# Mutating a minibinder against a dioxygenase small subunit

The target was the small subunit of 3-phenylpropionate/cinnamic acid dioxygenase from Pseudomonadota: MTDVTVETLLEEKRIERVLVRYALALDEHDWAGLDEVFVPEATAWYQGIGDFSSRDAIRDMISGVLQTCGRTQHLLGNFRIAVDGNKATAKCYLQAIHVGLGALAAQTMTVWGEYSDRLERRPEGWRIVHRELAMFQTAGDIGLGATGAD

The starting binder had 79 residues: MNSFFEAFGLYYKAKQLVDKAKKSGKEDDKELDKALDDAEDLLDDYLDSLANPKLAKKEFKIQKKGLDKIIKFLKKILQ

Here is the predicted structure of the unmutated complex.
Amino acid sequence: MTDVTVETLLEEKRIERVLVRYALALDEHDWAGLDEVFVPEATAWYQGIGDFSSRDAIRDMISGVLQTCGRTQHLLGNFRIAVDGNKATAKCYLQAIHVGLGALAAQTMTVWGEYSDRLERRPEGWRIVHRELAMFQTAGDIGLGATGAD
Amino acid sequence: MNSFFEAFGLYYKAKQLVDKAKKSGKEDDKELDKALDDAEDLLDDYLDSLANPKLAKKEFKIQKKGLDKIIKFLKKILQ
Repeated sequence: MTDVTVETLLEEKRIERVLVRYALALDEHDWAGLDEVFVPEATAWYQGIGDFSSRDAIRDMISGVLQTCGRTQHLLGNFRIAVDGNKATAKCYLQAIHVGLGALAAQTMTVWGEYSDRLERRPEGWRIVHRELAMFQTAGDIGLGATGAD
Repeated sequence: MNSFFEAFGLYYKAKQLVDKAKKSGKEDDKELDKALDDAEDLLDDYLDSLANPKLAKKEFKIQKKGLDKIIKFLKKILQ
């Protein structure tokens, strides 16, 4: 028998807010806001990009990529969150449109994927300790569309 | 596969290896700085080409070939 308690729902919501904080930080270019998402020693794997072994490395990659884009929107959904004491796992789908920058503003590229996260409760709240992004598909191109588009 | 994300992946791999090589002390920092500068130039040339799709496809191939050589050099230092 699986029981849902108010406490369980509150913890799942707190974790969901950490994941949403990530998405908003990316879209708002609030790189310092990633301190509310990751622990300093966090690791990550981003399919198609690589592995990263600290929050600073993750932030460096995210800001480097997104500062070459115009507007983005990272939408998260279908959250699956499991809490076990001070540890948790979370999965969610990602859909992220990226608008081209400047001369490329008429072009877009969209990513569909899934985040798989391990989290820990730290004194400052829930934080991601390990993140993986699986990219299921991309569509469009921020500059290669006319030649590479089919 | 997405060339835009792959180009950044290659660059960040090189940057990570440069950082490791500097910490190892096995190679002159001047040579490692040049490797990173070359990696940055390759990424920048690709990014600057994005408004011209035909050029961007060509520049991605140049970037990938150049970064593969830089990464091979750095891995040899670290072995």

The site centred on a hydrophobic patch of the target, covered by binder helix 1. Binder F5 lay against target I49, V65, M109, V111 and M135, with F4 and F8 covering adjacent surface. Further along, binder Y12, K15 and Q16 met a more polar edge around target D51 and D60. Binder helices 2 and 3 reached target loop residues L104 and L144.

All structures and outcomes here were computed predictions, and none was tested experimentally.

## Step 1: P53Y and K54R

With P53Y and K54R adopted, the target was predicted to be held far more weakly. In binder helix 3, P53 had rested on target L144, while K54 had no lasting partner. The variant could not be placed reliably, so contacts offered no explanation, and neither mutation could be blamed alone.

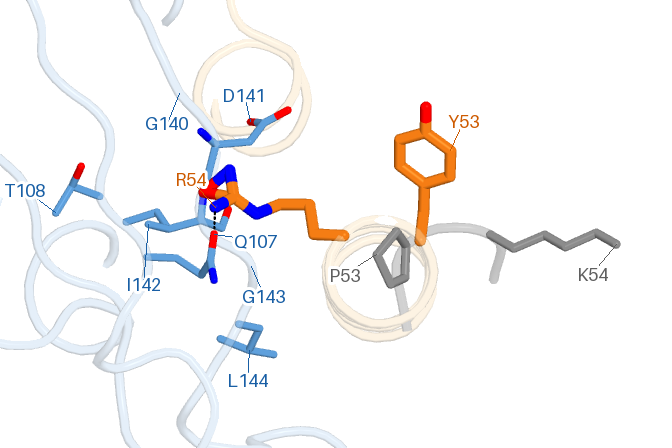
P53Y and K54R near target I142, G143 and L144, with old side chains gray, new ones orange and target residues blue. Throughout, dashed lines are the polar contacts of just the one model drawn; some don't hold up in repeat predictions, and the text doesn't count them.

## Step 2: L50F

Compared with the incumbent, still the starting design, the binder carrying L50F showed a loss of predicted affinity. The leucine in helix 2 had touched target L104. Phenylalanine kept that contact and added G143, while binder F5 lost target V65. The bulkier ring may have fitted less comfortably between the target loops.

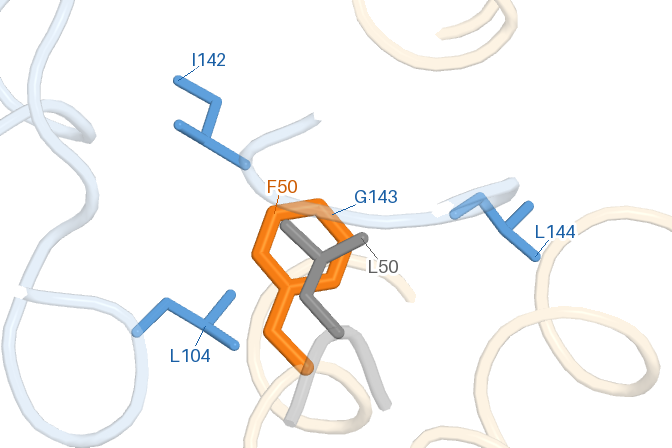
L50F beside target L104 and G143.

## Step 3: F8N

Judged against the incumbent, F8N conferred greatly diminished binding in the prediction. The ring had lain across G64, V65 and T68 on a target helix, whereas asparagine reached only V65. Binder F4 picked up target T68, and binder L50 left target L104. Glycine leaves a flat spot that suits a ring, and a small amide probably covered it poorly.

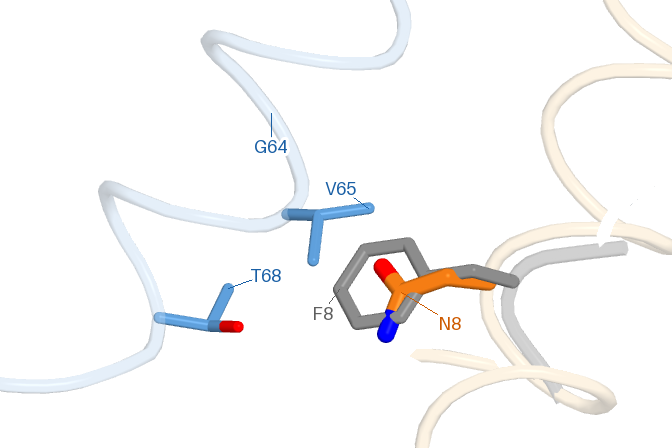
F8N facing target G64, V65 and T68.

## Step 4: F8Y and Y12W

Adopting F8Y and Y12W was expected to loosen the hold on the target greatly. Binder Y12, a helical turn from F8, had contacted target F52, D60 and M61 and hydrogen-bonded to the D60 backbone. No dependable pose emerged afterwards. Crowding by the larger side chains was plausible, but their effects could not be separated.

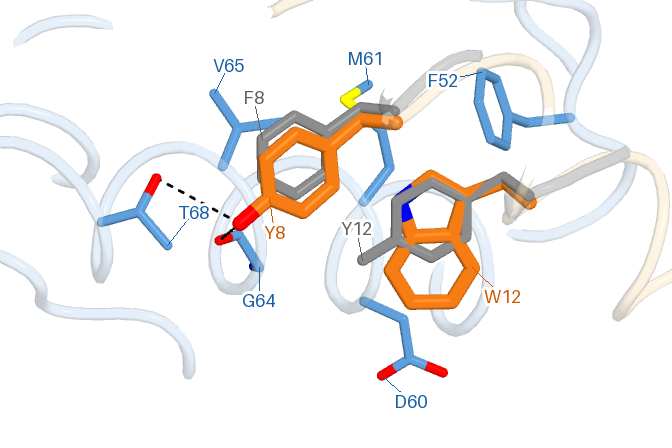
F8Y and Y12W with target F52, D60, M61, V65 and T68.

## Step 5: N2Q and Y12K

Relative to the incumbent, the binder with N2Q and Y12K showed a large loss of computed affinity. Binder loop residue N2 had only grazed target M109 and T138, whereas Y12 had supplied both packing and a hydrogen bond. That made the lost tyrosine the likelier cause, though it was not isolated and the variant's placement was uncertain.

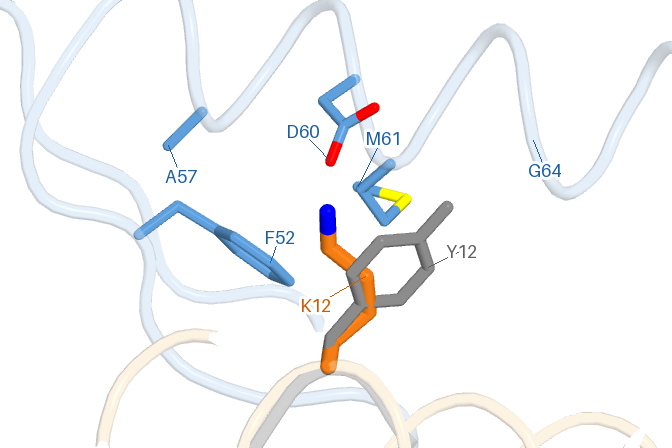
Y12K laid onto the earlier pose, near target F52, D60 and M61.

## Step 6: F5E

Set against the incumbent, F5E gave much poorer predicted binding. The phenylalanine had occupied the hydrophobic centre of the site, and with glutamate there was no trustworthy pose. Burying a carboxylate among the target's isoleucine, valines and methionines would probably strip away its water with little compensation.

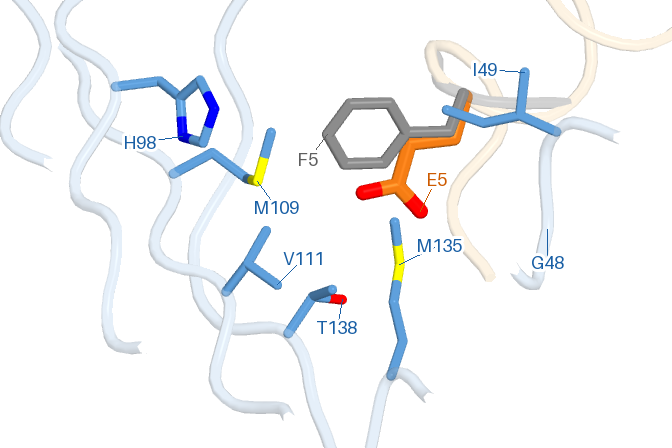
F5E laid onto the earlier pose, among target I49, M109, V111 and M135.

## Step 7: F4M and A51E

With F4M and A51E in place, the modelled hold on the target was far weaker. Binder F4 had nestled against target V65, C69 and I142, but methionine met L144 instead. Binder loop position 51 brushed target L104 before and after, adding a faint touch on A103, and binder L50 lost its packing. The missing ring may have mattered most, although the glutamate could have contributed.

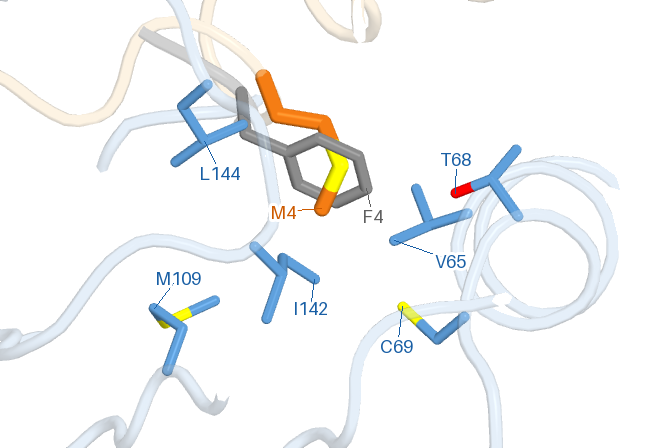
F4M near target V65, C69, I142 and L144.

## Step 8: P53A and A56V

In comparison to the incumbent, the binder carrying P53A and A56V lost predicted affinity. In helix 3, position 53 traded target L144 for L104, and position 56 lost its faint touch on L144. The binder shifted, its N-terminus gaining target Q47, G48 and T138, while F5 left target V65, K15 lost its salt bridge and L50 left target L104. That rearrangement may have cost more than it returned.

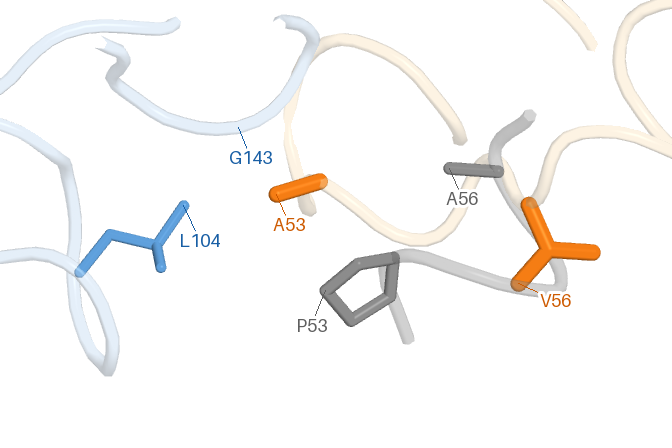
P53A and A56V near target L104 and G143, with the old binder laid onto the new pose.

## Step 9: K15I

Judged against the incumbent, K15I diminished computed binding. The lysine in helix 1 had formed a salt bridge with target D60, and isoleucine found no steady partner. The pose moved: binder N2 gained target T138, but binder F5, Y12 and L50 lost packing on target V65, D60 and L104, respectively. The charge pair probably helped position the helix.

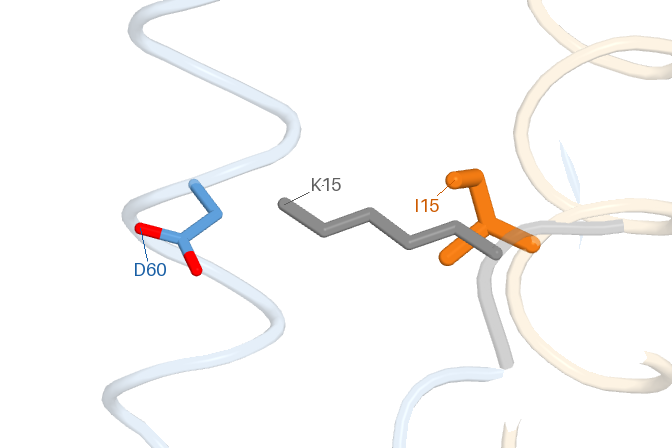
K15I opposite target D60.

## Step 10: F8Y and Y12Q

With F8Y and Y12Q adopted, the target was predicted to be held much more weakly. Both original rings had lain along the target helix spanning D60 to T68, and the variant had no reliable placement. As in step 4, F8Y came with the removal of Y12, so its own effect stayed unknown.

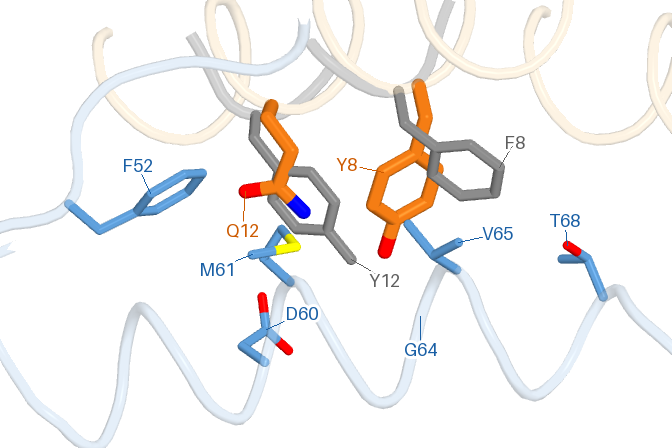
F8Y and Y12Q with target F52, D60, M61, V65 and T68.

## Step 11: K57R

Compared with the incumbent, the binder carrying K57R showed a gain in predicted affinity. The lysine in helix 3 had only skimmed target L144, while arginine lay against G145 and A146. Its flat guanidinium group may have suited these small residues and their accessible backbone. Although binder F5 lost target V65, this variant became the incumbent.

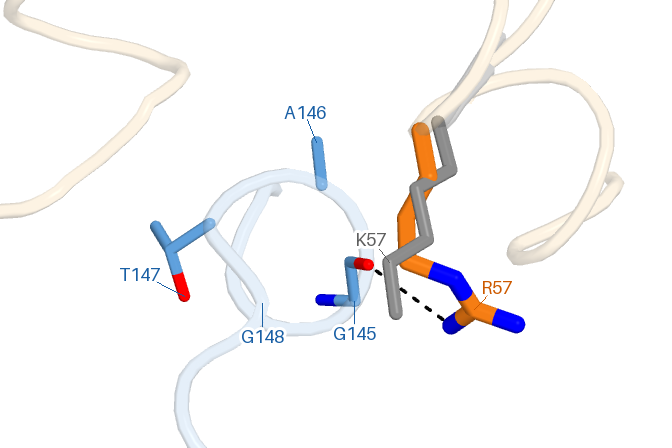
K57R beside target G145 and A146.

## Step 12: L50R

Against the new incumbent, L50R conferred weaker modelled binding. Arginine retained target L104, added G143 and hydrogen-bonded to the backbones of T68 and I142. Binder S3 gained a hydrogen bond to target D141, and binder F4 gained target T68 and G143. However, binder N2 lost a hydrogen bond to target T138, and target D60 lost its packing with binder Y12 and salt bridge with K15. The new bonds may not have repaid the cost of partly burying a charge.

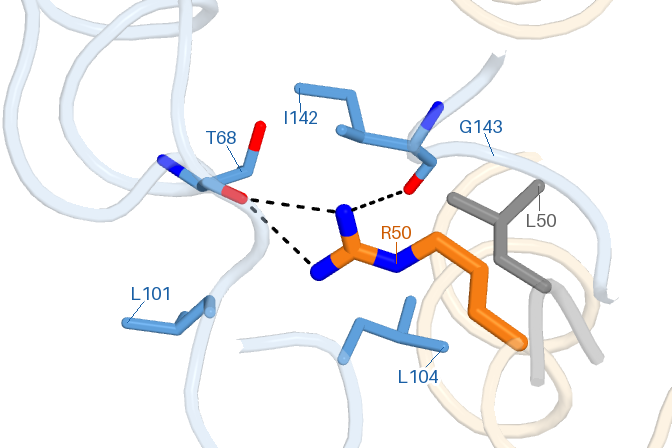
L50R among target T68, L104, I142 and G143.

## Step 13: F8H and E40K

Adopting F8H and E40K was predicted to tighten the hold on the target. Histidine gave up target G64, kept V65 and T68, and hydrogen-bonded to T68. Binder F4, F5 and Q16 gained target T68, V65 and F52, respectively, while binder N2 lost its hydrogen bond to target T138.

A compact polar ring plausibly suited threonine, which offers both a methyl and a hydroxyl. Position 40 in binder helix 2 had no steady contact in either form, but its charge reversal could not be ruled out as a contributor. Both mutations joined K57R in the incumbent.

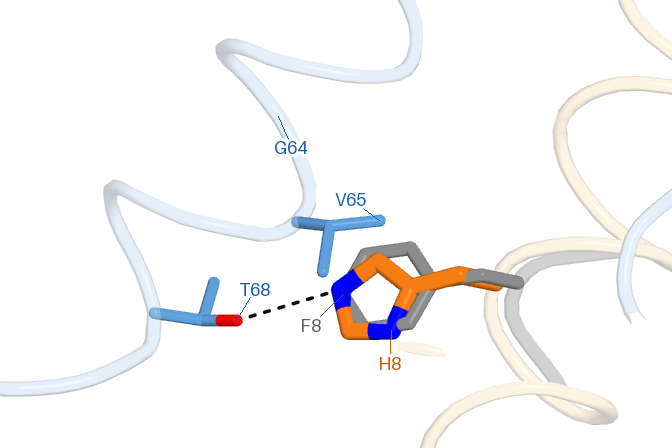
F8H facing target G64, V65 and T68.

## Step 14: K15R and A56V

Relative to that incumbent, the binder with K15R and A56V showed a large drop in predicted affinity. Arginine preserved the salt bridge to target D60, and valine turned a light touch on target L144 into packing. Binder F4 and P53 gained target V65 and A103, and binder R57 paired with target D150, while binder L50 left target L104. These contacts did not readily explain so large a drop.

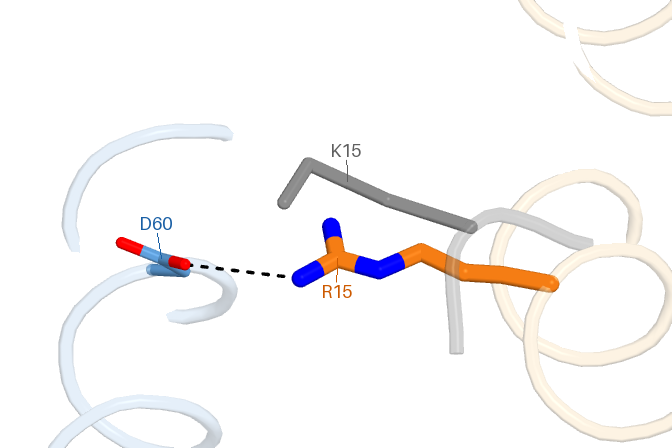
K15R opposite target D60.

## Step 15: L50R

Judged against the incumbent that now included F8H and E40K, L50R again diminished predicted binding. Arginine kept target L104, added G143 and bonded to the T68 and I142 backbones, and its own backbone bonded to that of target L144. Binder F4 gained target V65. The K15 salt bridge survived this time, suggesting a cost in the arginine itself.

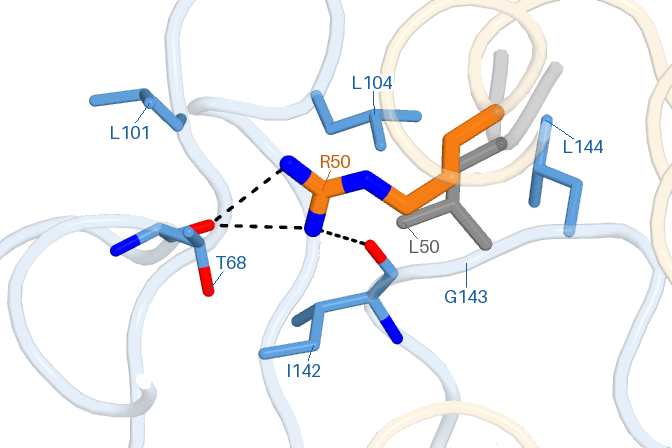
L50R among target T68, L104, I142 and L144.

## Step 16: E6S

With E6S adopted, the target was expected to be held more weakly. Both side chains at this helix 1 position only brushed target G48, so the contacts left the result unexplained. Serine's lower helix propensity was one possible cause.

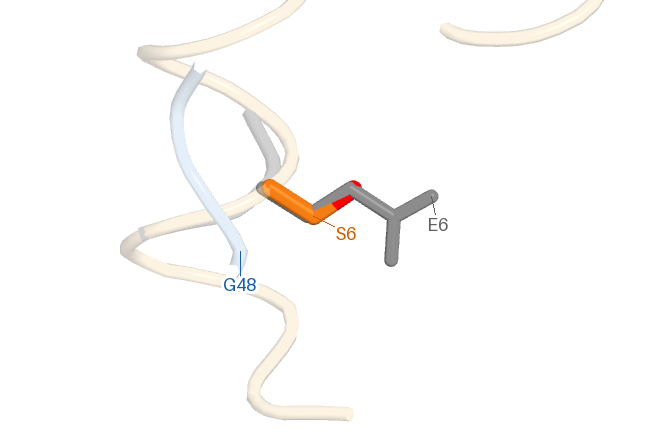
E6S near target G48.

## Step 17: E31D and L50R

In comparison to the incumbent, the binder carrying E31D and L50R lost computed affinity. Position 31 in helix 2 had no lasting target contact before or after. Arginine kept target L104, added G143 and bonded to the T68 backbone, while binder F4 gained target V65. The result matched L50R alone, leaving the role of E31D unclear.

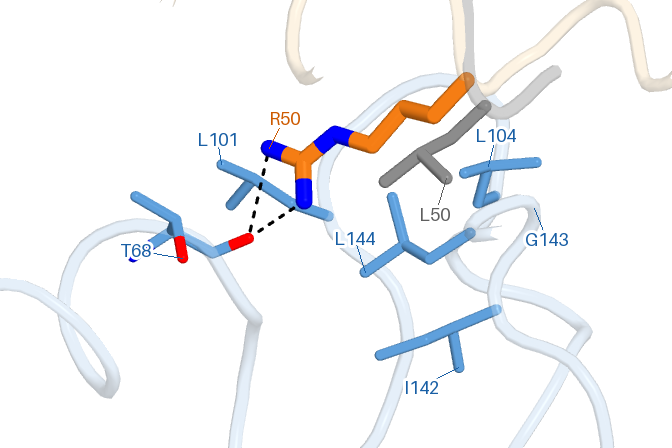
L50R beside target T68, L104 and G143.

## The resulting design and the target's preferences

The best design carried F8H, E40K and K57R. It was predicted to bind far better than the start, with a confidently modelled interface.

Its sequence was: MNSFFEAHGLYYKAKQLVDKAKKSGKEDDKELDKALDDAKDLLDDYLDSLANPKLARKEFKIQKKGLDKIIKFLKKILQ

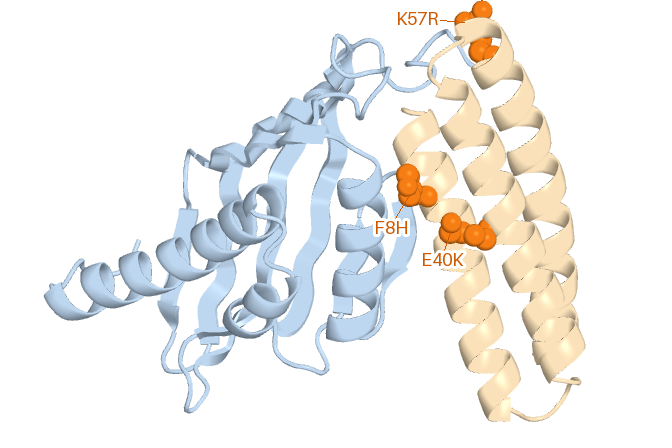
The final complex, with the target pale blue, the binder pale orange and the F8H, E40K and K57R side chains as orange spheres.

The predictions favored an interface carried by binder helix 1. At its hydrophobic centre they favored phenylalanines, with F5 on target I49, V65, M109, V111 and M135, and F4 on target T68 and I142. Binder position 8 did best with a compact ring, finally a histidine bonded to target T68, though that arrived together with E40K. At the polar edge, the best design kept tyrosine at 12 over target F52, D60 and M61, lysine at 15 paired with target D60, and the never-mutated Q16 bonded to the target D51 backbone.

Toward the target loops, the predictions favored leucine at binder position 50 against target L104, and arginine at 57, which ended up on target L144. They disfavored glutamate at binder position 5, serine at 6, asparagine at 8, isoleucine at 15 and the larger phenylalanine or arginine at 50. Replacements of binder F4, Y12 or P53 also fared poorly, though they were only tried in pairs. Extra contacts alone were an unreliable guide to predicted affinity.